User: How does an antibody hold a surface where acidic side chains crowd around exposed aromatic rings? Charge attracts the acids, but the rings want greasy contact. The target is an acyl carrier protein from Actinomycetes.
Target: MSTDVATAAETVRRIWTEVLGDAPGNGAGATFFESGGESITATRLVIRIEEELGAEIEVGDIFEEDPTLESLVRLVGARSGGSEVTP
Starting antibody Fv, VH then VL: VH: EVQLVQSGAEVKKPGESLKISCKGSGYDDDDDRWGWVRQMPGKGLEWMGVIRVERDYPRYSPSFQGQVTISADKSISTAYLQWSSLKASDTAMYYCARRNSPGTPSEAKAYMDVWGKGTTVTVSS VL: QSVLTQPPSASGTPGQRVTISCSGSSSNLGYLSVYWYQQLPGTAPKLFIYRNNKQPSGVPDRFSGSKSGTSASLAISGLRSEDEADYYCAAIDLSLQGYVFGTGTKVTVL

Here is the predicted structure of the unmutated complex.
């Protein structure tokens, strides 16, 4: 399951916004935890990313990384099986 | 390479305030995480919390929430640990540590591979 | 009490294999990586194992890590006097949403 980097990046950004957009602190450059993330929202991110992009991301990756949106895009790209160069 | 320089040893009395510092040098991006770790005399390591210096946005261990203030000044690449009113039980070694992940984006970044030498804080009546 | 529990001590003679256990739960080691730190007397901790079983540059091959279920283990093969130190496991805990250290194990070389 491979997609080009630009399309994958747009998909991750949309999922992030939909999952974390109601959380306090979710602004440009914020991390998952700074955006109000927790175990339920981590699960939602992981499920949506796997469903829409086929990337094998686990809840643990979110918690250990505490990614910004930008770093999550890079992580998903690395886990999409393609090893495409990020932006 | 990243280096962390902590402020010097402190001897204080109960009730006094204190702010200790940890200044970093080397490559610095907006994803750097700086943690504070307490070690009481003869005891183990305790994670106190973490801050991204770029955002000045701390997160605390539940055991330390409300007990200390973690802050940062990004203009001088410095993180701080502060008490408004010290107790004798605050006597400990305090380490700062930075996460510096050498791996690919798929590598976990939840470890601390660069440590300061520590700041000894002694609080005695 | 502590979410990551270690035996308080372990010992061996030079050349022996010593293992140190770290007991956690589903909220930490069950889903998340273990890390191990060595602390020599009077010094800051040093990362010895990351992501369960990987070594940073400069760590001797005789140090190895493993994780199974909610438990982890650090093994020191070919024990040397310079290995006498305190060893801490660590992990992120999902419930605390933060990093935790184990209770620590003092390794003594007899």
């Amino acid at each position: 399951m491979s997609t080009d980097v630009a399309t994958a990046a747009e998909t991750v950004r949309r999922i992030w916004t939909e999952v974390l957009g109601d959380a306090p602190g979710n602004g440009a450059g914020a991390t998952f935890f700074e955006s109000g993330g927790e175990s339920i929202t981590a699960t939602r991110l992981v499920i949506r990313i796997e469903e829409e992009l086929g990337a094998e991301i686990e809840v643990g990756d979110i918690f250990e990384e505490d990614p910004t949106l930008e770093s999550l895009v890079r992580l998903v790209g690395a886990r999409s099986g393609g090893s495409e160069v990020t932006p | 390479e990243v280096q962390l320089v902590q402020s010097g040893a402190e001897v204080k009395k109960p009730g006094e305030s204190l702010k200790i510092s940890c200044k970093g040098s080397g490559y610095d991006d907006d994803d750097d995480r700086w943690g504070w770790v307490r070690q009481m005399p003869g005891k183990g390591l305790e994670w106190m919390g973490v801050i991204r210096v770029e955002r000045d946005y701390p997160r605390y261990s539940p055991s330390f929430q409300g007990q200390v203030t973690i802050s940062a000044d990004k203009s001088i690449s410095t993180a701080y640990l502060q008490w408004s009113s010290l107790k004798a039980s605050d006597t400990a070694m305090y380490y700062c540590a930075r996460r510096n992940s050498p791996g690919t984006p798929s590598e976990a970044k939840a470890y601390m591979d660069v440590w300061g030498k520590g700041t000894t804080v002694t609080v005695s009546s | 009490q502590s979410v990551l529990t270690q035996p308080p001590s372990a010992s061996g003679t030079p050349g022996q294999r010593v293992t140190i256990s770290c007991s956690g739960s589903s909220s930490n080691l069950g889903y998340l990586s273990v890390y191990w730190y060595q602390q020599l007397p009077g010094t800051a901790p040093k990362l010895f194992i990351y992501r369960n079983n990987k070594q940073p540059s400069g760590v001797p091959d005789r140090f190895s890590g493993s994780k199974s279920g909610t438990s982890a283990s650090l093994a020191i093969s070919g024990l040397r006097s310079e290995d006498e130190a305190d060893y801490y496991c660590a992990a992120i805990d999902l419930s605390l949403q933060g990093y935790v250290f184990g209770t620590g194990t003092k390794v003594t070389v007899l």

Model: That tension runs through the whole site. Glu34, Glu64, Glu65 and Asp66 supply negative charge, while Phe33, Phe63 and Val59 supply grease. Residues with H: or L: belong to the binder's heavy or light chain, and those without a prefix belong to the target. Numbering is sequential along each chain. Every structure and outcome discussed here is computed; none comes from an assay.

User: Starting from that design, what do H:Val53Leu, H:Tyr57Phe, H:Tyr111Gly and L:Ile92Met do together?

Model: At the start, L:Ile92 packs against Phe63 and H:Tyr57 against Glu34, while H:Val53 and H:Tyr111 have no steady contact. The predicted effect is positive, and large, so all four changes enter the current lead. L:Met92 now reaches Phe33, Phe63 and Glu64, and H:Phe57 stays on Glu34. Methionine's longer, flexible chain may cover the rings better, but the changes come together and none can claim the gain.

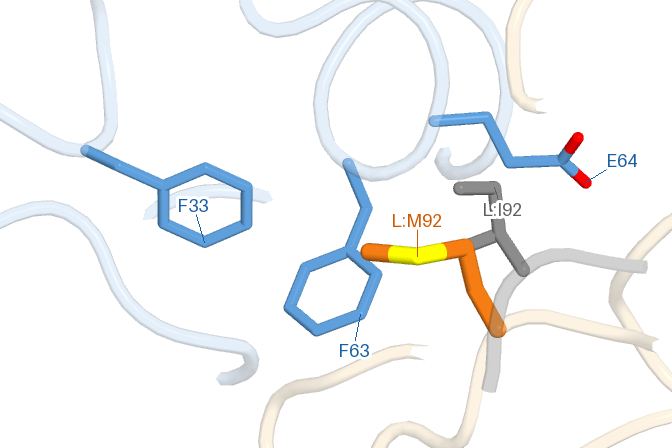
L:Ile92Met beside Phe33, Phe63 and Glu64, with the old side chain gray, the new one orange and the target's residues blue. Throughout, dashed lines are the polar contacts of just the one model drawn; the text goes by what most predictions agree on, which may be fewer bonds.

User: Next, H:Arg33Tyr, H:Pro102Ser and L:Gln97Asp on the current lead?

Model: H:Arg33 forms a salt bridge with Asp66 and its side chain also bonds to that residue's backbone. L:Gln97 packs on Glu38 and Phe63 and its side chain hydrogen-bonds to the backbone of Ser39. H:Pro102 only grazes Glu65. This mutant is predicted to be damaging, and the lead stays as it is. H:Tyr33 still hydrogen-bonds to Asp66 and packs on it; L:Asp97 keeps its neighbours but sits near Glu38. Repulsion between those two acids is a plausible cost, though the mutant doesn't isolate it.

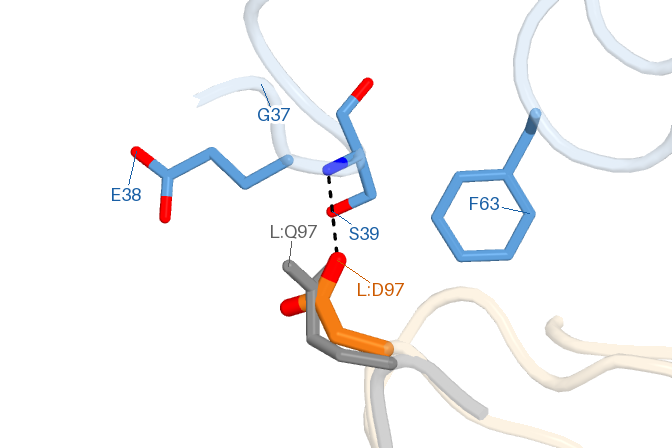
L:Gln97Asp near Gly37, Glu38, Ser39 and Phe63.

User: What if H:Arg55Ser, H:Ala108Ser and L:Pro56Arg are introduced?

Model: H:Arg55 is the busy one: a salt bridge with Glu34, packing on Ala30 and Glu34, and a side-chain hydrogen bond to the backbone of Ala28. The other two touch nothing steadily. The combination is predicted to be advantageous, and all three changes carry forward. H:Ser55 keeps a hydrogen bond to Glu34, H:Arg52 now packs on Glu34, and H:Phe57 gains Phe33. Perhaps the smaller serine leaves its neighbours more room.

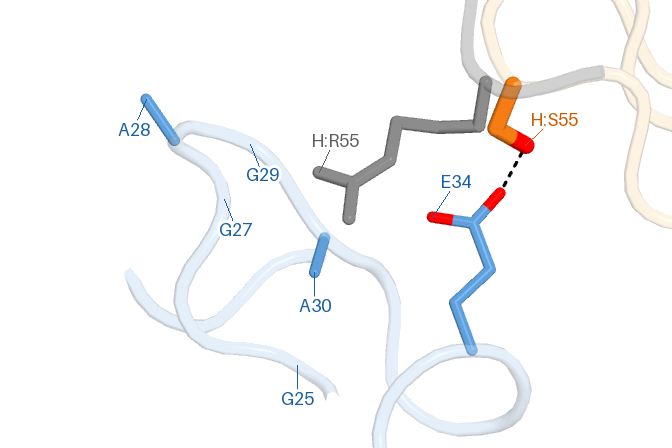
H:Arg55Ser near Ala28, Gly29, Ala30 and Glu34.

User: And H:Phe57Leu, H:Thr104Gln and L:Leu94Ile?

Model: H:Phe57 packs on Phe33 and Glu34. L:Leu94 packs on Ser39 and Phe63, and its backbone hydrogen-bonds to Ser39. H:Thr104 just grazes Arg74. For this mutant the predicted effect is negative, so the lead is unchanged. H:Leu57 keeps only Glu34, L:Ile94 keeps only Phe63, and H:Gln104 finds no steady partner. Leucine has no aromatic ring to set against Phe33, which may contribute.

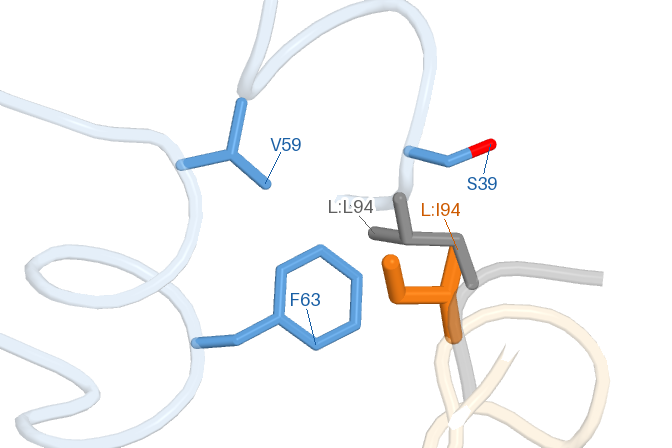
L:Leu94Ile beside Ser39, Val59 and Phe63.

User: Suppose H:Arg33Tyr and H:Pro102Ser are paired with H:Asp56Gly and L:Tyr31Arg.

Model: H:Arg33 again holds Asp66 by a salt bridge and a side-chain bond to its backbone; the other three residues have no steady contact. Here the predicted effect is positive, and the current lead takes on all four changes. H:Tyr33 hydrogen-bonds to Asp66 and packs on it, L:Arg31 brushes Val59, and the side chain of L:Ser33 gains a hydrogen bond to Glu64. Several backbone-directed bonds from H:Arg52 and H:Arg99 disappear. Removing an acid and adding an arginine may suit so acidic a target, though neither is tested alone.

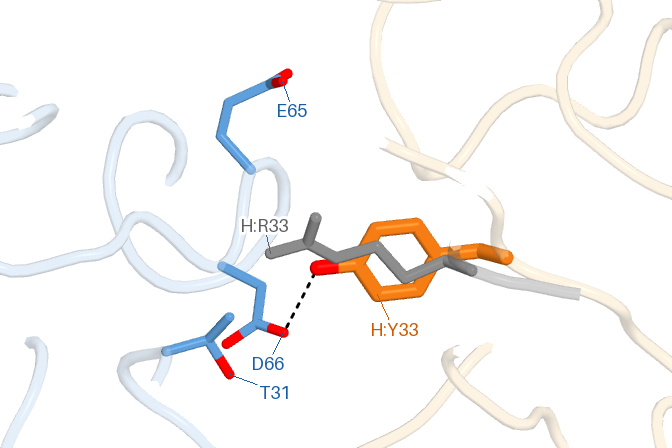
H:Arg33Tyr near Thr31, Glu65 and Asp66.

User: How about H:Arg52Asn, H:Phe57Val, H:Arg59Trp and L:Tyr35Arg?

Model: H:Arg52 packs on Thr31 and Glu34 and forms a salt bridge with Glu34. H:Phe57 covers Phe33 and Glu34, H:Arg59 packs on Phe33, and L:Tyr35 grazes Glu64. The mutant is predicted to be strongly damaging; nothing is kept. The binder shifts on the target. H:Asn52 retains a hydrogen bond to Glu34, H:Val57 and H:Trp59 lose steady contact, and L:Arg35 forms a salt bridge with Glu64. That new charge pair apparently doesn't repay the contacts lost.

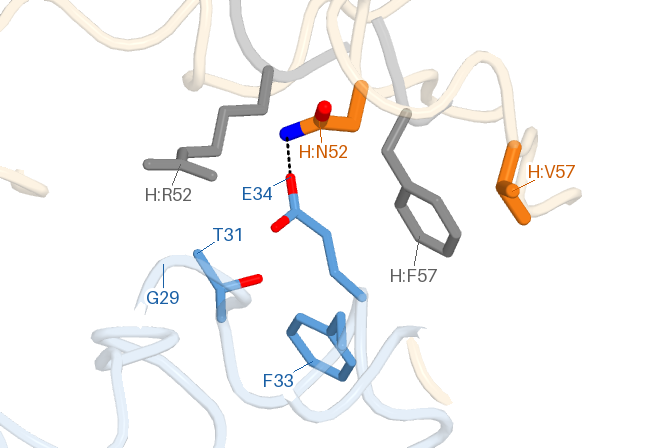
H:Arg52Asn and H:Phe57Val near Gly29, Thr31, Phe33 and Glu34.

User: Then H:Ala110Met, L:Ser33Gly and L:Arg51Ser?

Model: L:Ser33 hydrogen-bonds to Glu64 through both its backbone and its side chain. H:Ala110 grazes Glu64, and L:Arg51 has no steady contact. The predicted effect is negative, and the lead stands. L:Gly33 keeps the backbone bond but has no hydroxyl to make the other, a likely part of the loss. H:Met110 and L:Ser51 gain nothing steady.

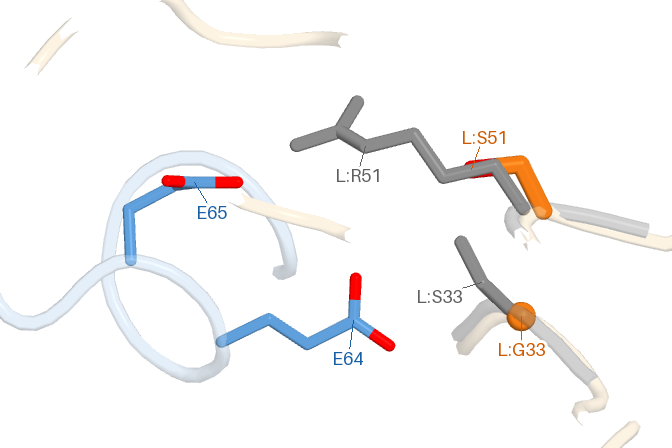
L:Ser33Gly and L:Arg51Ser, with Glu64 and Glu65.

User: Can the light-chain edge become greasier, with L:Leu94Ile and L:Gln97Ile, alongside H:Ser108His and L:Arg31Glu?

Model: L:Gln97 packs on Glu38 and Ser39 and hydrogen-bonds to both side chains and to the backbone of Ser39. L:Leu94 holds Ser39 and Phe63 as before, L:Arg31 brushes Val59, and H:Ser108 brushes Glu65. Together these changes are predicted to be severely damaging, so the lead doesn't move. The pose shifts. L:Ile97 packs on Phe33, Glu38 and Phe63 but can't replace the side-chain hydrogen bonds, a probable weakness. L:Ile94 keeps its packing without the backbone bond, while L:Glu31 and H:His108 touch nothing steadily.

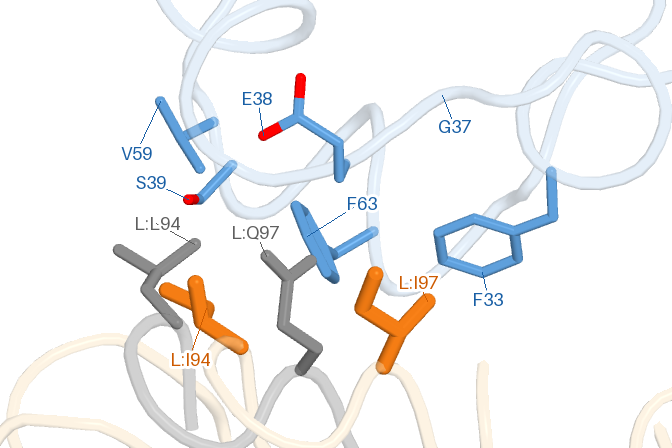
L:Gln97Ile and L:Leu94Ile near Phe33, Glu38, Ser39 and Phe63.

User: What about a larger ring at L:Leu32Phe, with H:Arg59Tyr, H:Ser108Glu and H:Ala110Asn?

Model: L:Leu32 packs on Val59, Phe63 and Glu64, and H:Arg59 on Phe33. H:Ser108 and H:Ala110 merely brush Glu65 and Glu64. A large negative effect is predicted, and the lead is retained. The model can't place this mutant reliably, so there are no new contacts to interpret. One possible problem is H:Glu108, which brings another negative charge towards an acidic surface.

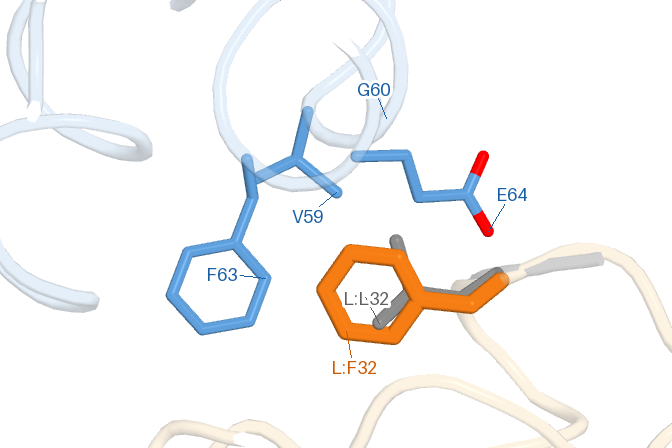
L:Leu32Phe laid onto the earlier design's pose, near Val59, Gly60, Phe63 and Glu64.

User: Does the lead accept H:Tyr33Gln, H:Ser108Asn, L:Leu32Ile and L:Ser95Leu?

Model: H:Tyr33 packs on Asp66 and hydrogen-bonds to it; L:Leu32 covers Val59, Phe63 and Glu64. H:Ser108 and L:Ser95 only graze Glu65 and Ser39. This mutant fares far worse in the predictions and is set aside. H:Gln33 keeps the hydrogen bond but not the packing, perhaps because it lacks a ring. L:Ile32 moves to Gly60 and Glu64, and H:Phe57 loses Phe33.

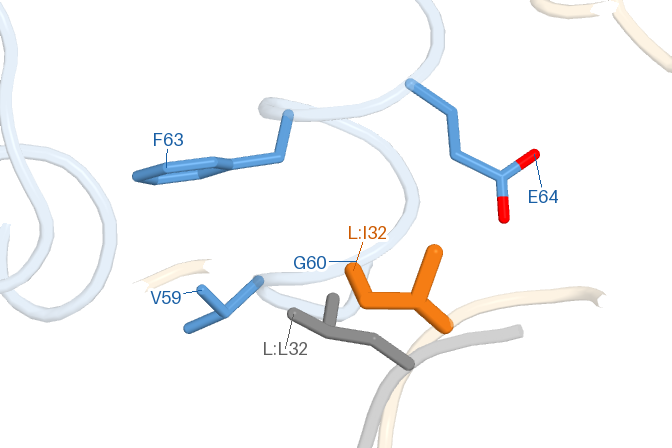
L:Leu32Ile near Val59, Gly60, Phe63 and Glu64.

User: Could the arginine move along the loop, using H:Arg52Gly and H:Ser55Arg, plus L:Gly98Pro?

Model: In the lead, H:Arg52 packs on Thr31 and Glu34 and forms a salt bridge with Glu34, to which H:Ser55 hydrogen-bonds. L:Gly98 brushes Phe63. The swap is predicted to be highly damaging, leaving the lead in place. H:Arg55 does pack on Glu34 and form a salt bridge with it, but H:Gly52 and L:Pro98 have no steady contact. Charge at 55 seems a poor substitute for arginine at 52, although the proline clouds that reading.

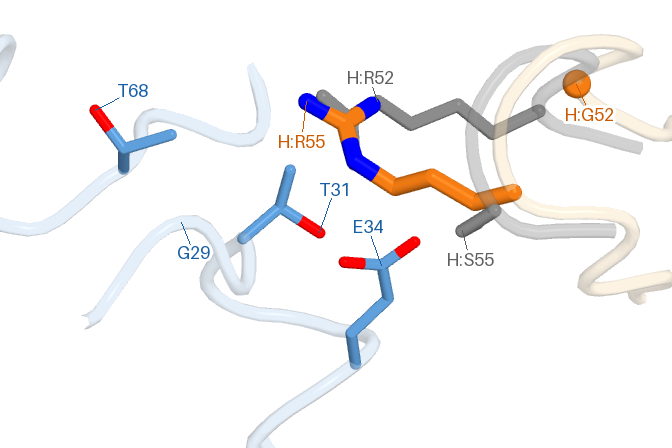
H:Ser55Arg and H:Arg52Gly near Gly29, Thr31, Glu34 and Thr68.

User: And H:Phe57Glu, H:Glu107Tyr, L:Arg31Leu and L:Leu94His?

Model: H:Phe57 packs on Phe33 and Glu34, while L:Leu94 packs on Ser39 and Phe63 and bonds to Ser39 through its backbone. H:Glu107 and L:Arg31 graze Glu65 and Val59. The predicted effect is negative by a wide margin, so none of it is adopted. No reliable placement emerges, leaving the new contacts unknown. An acid at H:57, where phenylalanine meets Glu34, would probably be repelled.

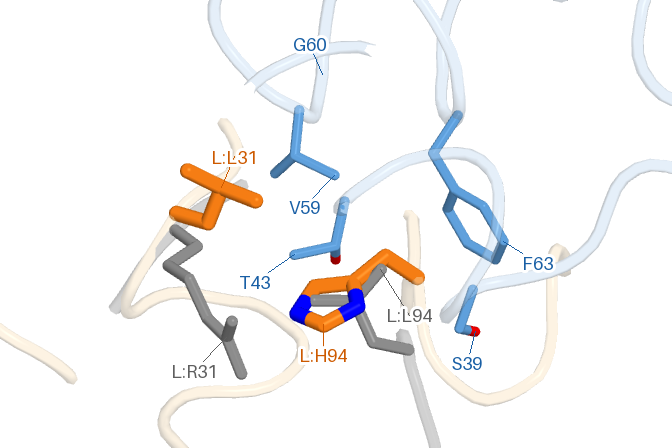
L:Leu94His and L:Arg31Leu laid onto the earlier design's pose, near Ser39, Val59 and Phe63.

User: Try H:Phe57Leu with L:Met92Trp and L:Leu94Val.

Model: L:Met92 packs on Phe63 and Glu64; H:Phe57 and L:Leu94 hold the contacts just described. The combination is predicted to be very damaging, and the lead survives intact. L:Trp92 touches the same two residues, L:Val94 keeps its packing but loses the backbone bond, and H:Leu57 loses Phe33. H:Arg52 and H:Arg99 even gain hydrogen bonds to the target's backbone. The contacts alone don't explain so large a drop.

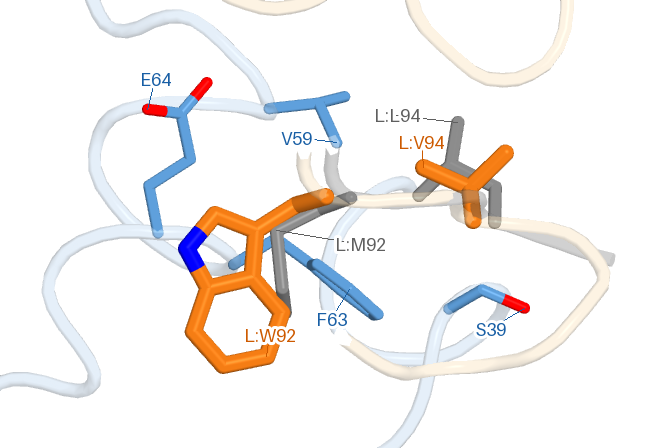
L:Leu94Val and L:Met92Trp near Ser39, Val59, Phe63 and Glu64.

User: Would an aromatic at L:Gln97Tyr work, along with H:Ser108Arg, L:Arg31Leu and L:Tyr35His?

Model: L:Gln97 has its packing and hydrogen bonds at Glu38 and Ser39. H:Ser108, L:Arg31 and L:Tyr35 graze Glu65, Val59 and Glu64 respectively. A strongly negative effect is predicted; the lead remains. L:Tyr97 packs on Glu38, Ser39 and Phe63 but makes none of the old hydrogen bonds, so the extra ring contact may not offset the lost polar ones. H:Arg108 still only grazes Glu65, and L:Leu31 and L:His35 find nothing steady.

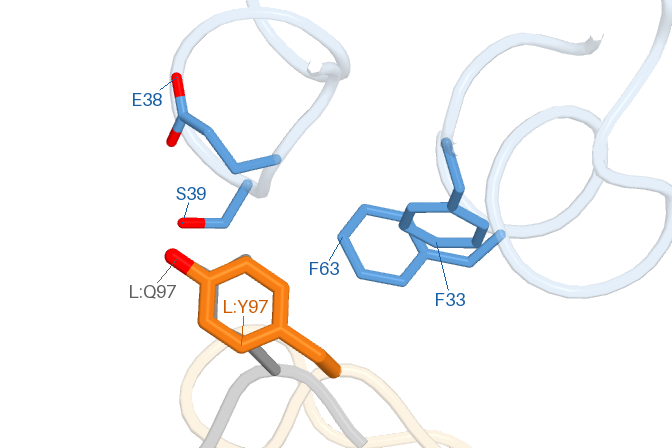
L:Gln97Tyr near Phe33, Glu38, Ser39 and Phe63.

User: What follows from H:Tyr33Arg, H:Phe57Leu, H:Lys109Ser and L:Leu32Asp?

Model: H:Tyr33 holds Asp66, H:Phe57 covers Phe33 and Glu34, and L:Leu32 covers Val59, Phe63 and Glu64. H:Lys109 packs on Glu65 and its side chain bonds to that residue's backbone. The mutant is predicted to be far worse, so the lead keeps all four residues. The pose shifts: H:Arg33 contacts Glu65 and Asp66, H:Leu57 keeps only Glu34, and H:Ser109 hydrogen-bonds to Asp61. L:Asp32 lies close to Glu58, where like charges probably repel.

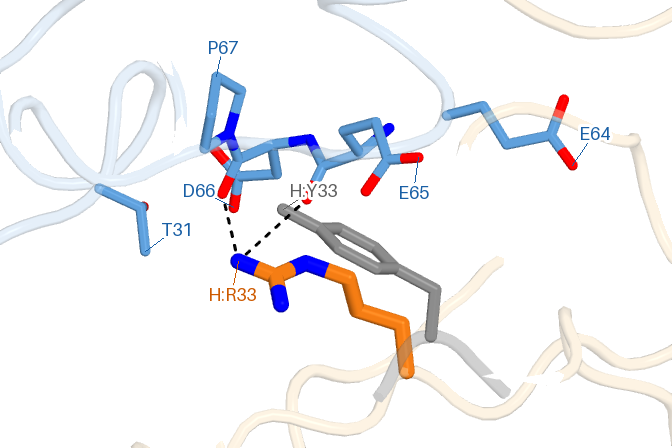
H:Tyr33Arg near Thr31, Glu64, Glu65 and Asp66, with the old binder laid onto the new pose.

User: And L:Leu32Ile, L:Arg51Val and L:Leu94Met?

Model: L:Leu32 packs on Val59, Phe63 and Glu64; L:Leu94 packs on Ser39 and Phe63, with its backbone bonded to Ser39. L:Arg51 has no steady contact. The predicted effect is negative, and the lead is unchanged. L:Ile32 keeps only Glu64, while L:Met94 packs on Val59 and Phe63 but gives up Ser39. Isoleucine's different shape may fit this patch less well.

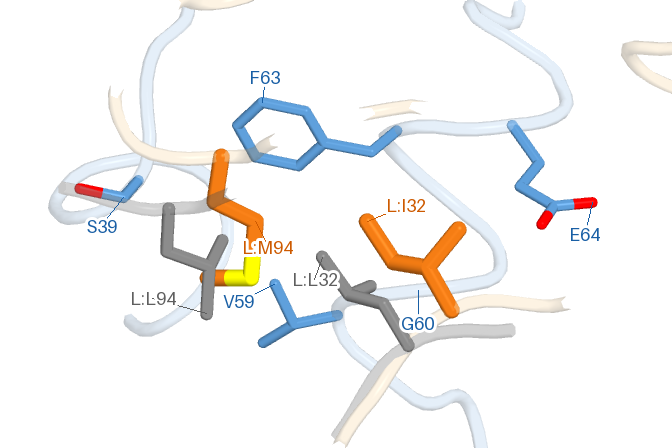
L:Leu94Met and L:Leu32Ile near Ser39, Val59, Phe63 and Glu64.

User: So which design comes out on top?

Model: The best is the lead formed when H:Arg33Tyr, H:Asp56Gly, H:Pro102Ser and L:Tyr31Arg join the earlier accepted changes. It is predicted to be far better than the start.
Final design, VH then VL: VH: EVQLVQSGAEVKKPGESLKISCKGSGYDDDDDYWGWVRQMPGKGLEWMGVIRLESGFPRYSPSFQGQVTISADKSISTAYLQWSSLKASDTAMYYCARRNSSGTPSESKAGMDVWGKGTTVTVSS VL: QSVLTQPPSASGTPGQRVTISCSGSSSNLGRLSVYWYQQLPGTAPKLFIYRNNKQRSGVPDRFSGSKSGTSASLAISGLRSEDEADYYCAAMDLSLQGYVFGTGTKVTVL

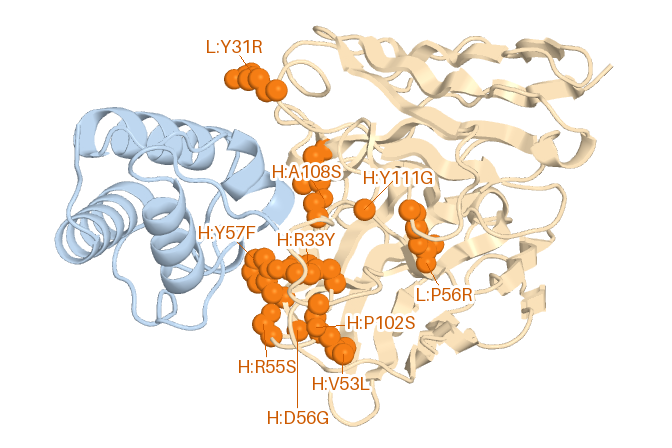
The whole final complex, target pale blue and binder pale orange, with side chains that differ from the start as orange spheres.

User: What, then, does this target want from a binder?

Model: The predictions favor a mix of charge, grease and precise polar contact. On the heavy chain, they favor arginine at H:52 for Glu34, a small polar serine at H:55 beside it, and phenylalanine at H:57 against Phe33. Leucine, valine and glutamate at H:57 all appear in losing mutants. Tyrosine at H:33 suits Asp66 in the final design, though it also occurs in one losing combination. Lysine at H:109 serves Glu65.

On the light chain, they favor leucine at L:32 and L:94 and methionine at L:92 for the greasy patch around Phe63. Serine at L:33 answers Glu64, and glutamine at L:97 answers Glu38 and Ser39. Every replacement tried at L:32, L:94 and L:97 belongs to a losing mutant, including close relatives such as isoleucine at L:32.

Avoid adding acids near the target's own acids, and don't assume that a bigger ring or an extra salt bridge will pay for lost contacts. Because changes are always tested in groups, these are leanings for each position, not proofs.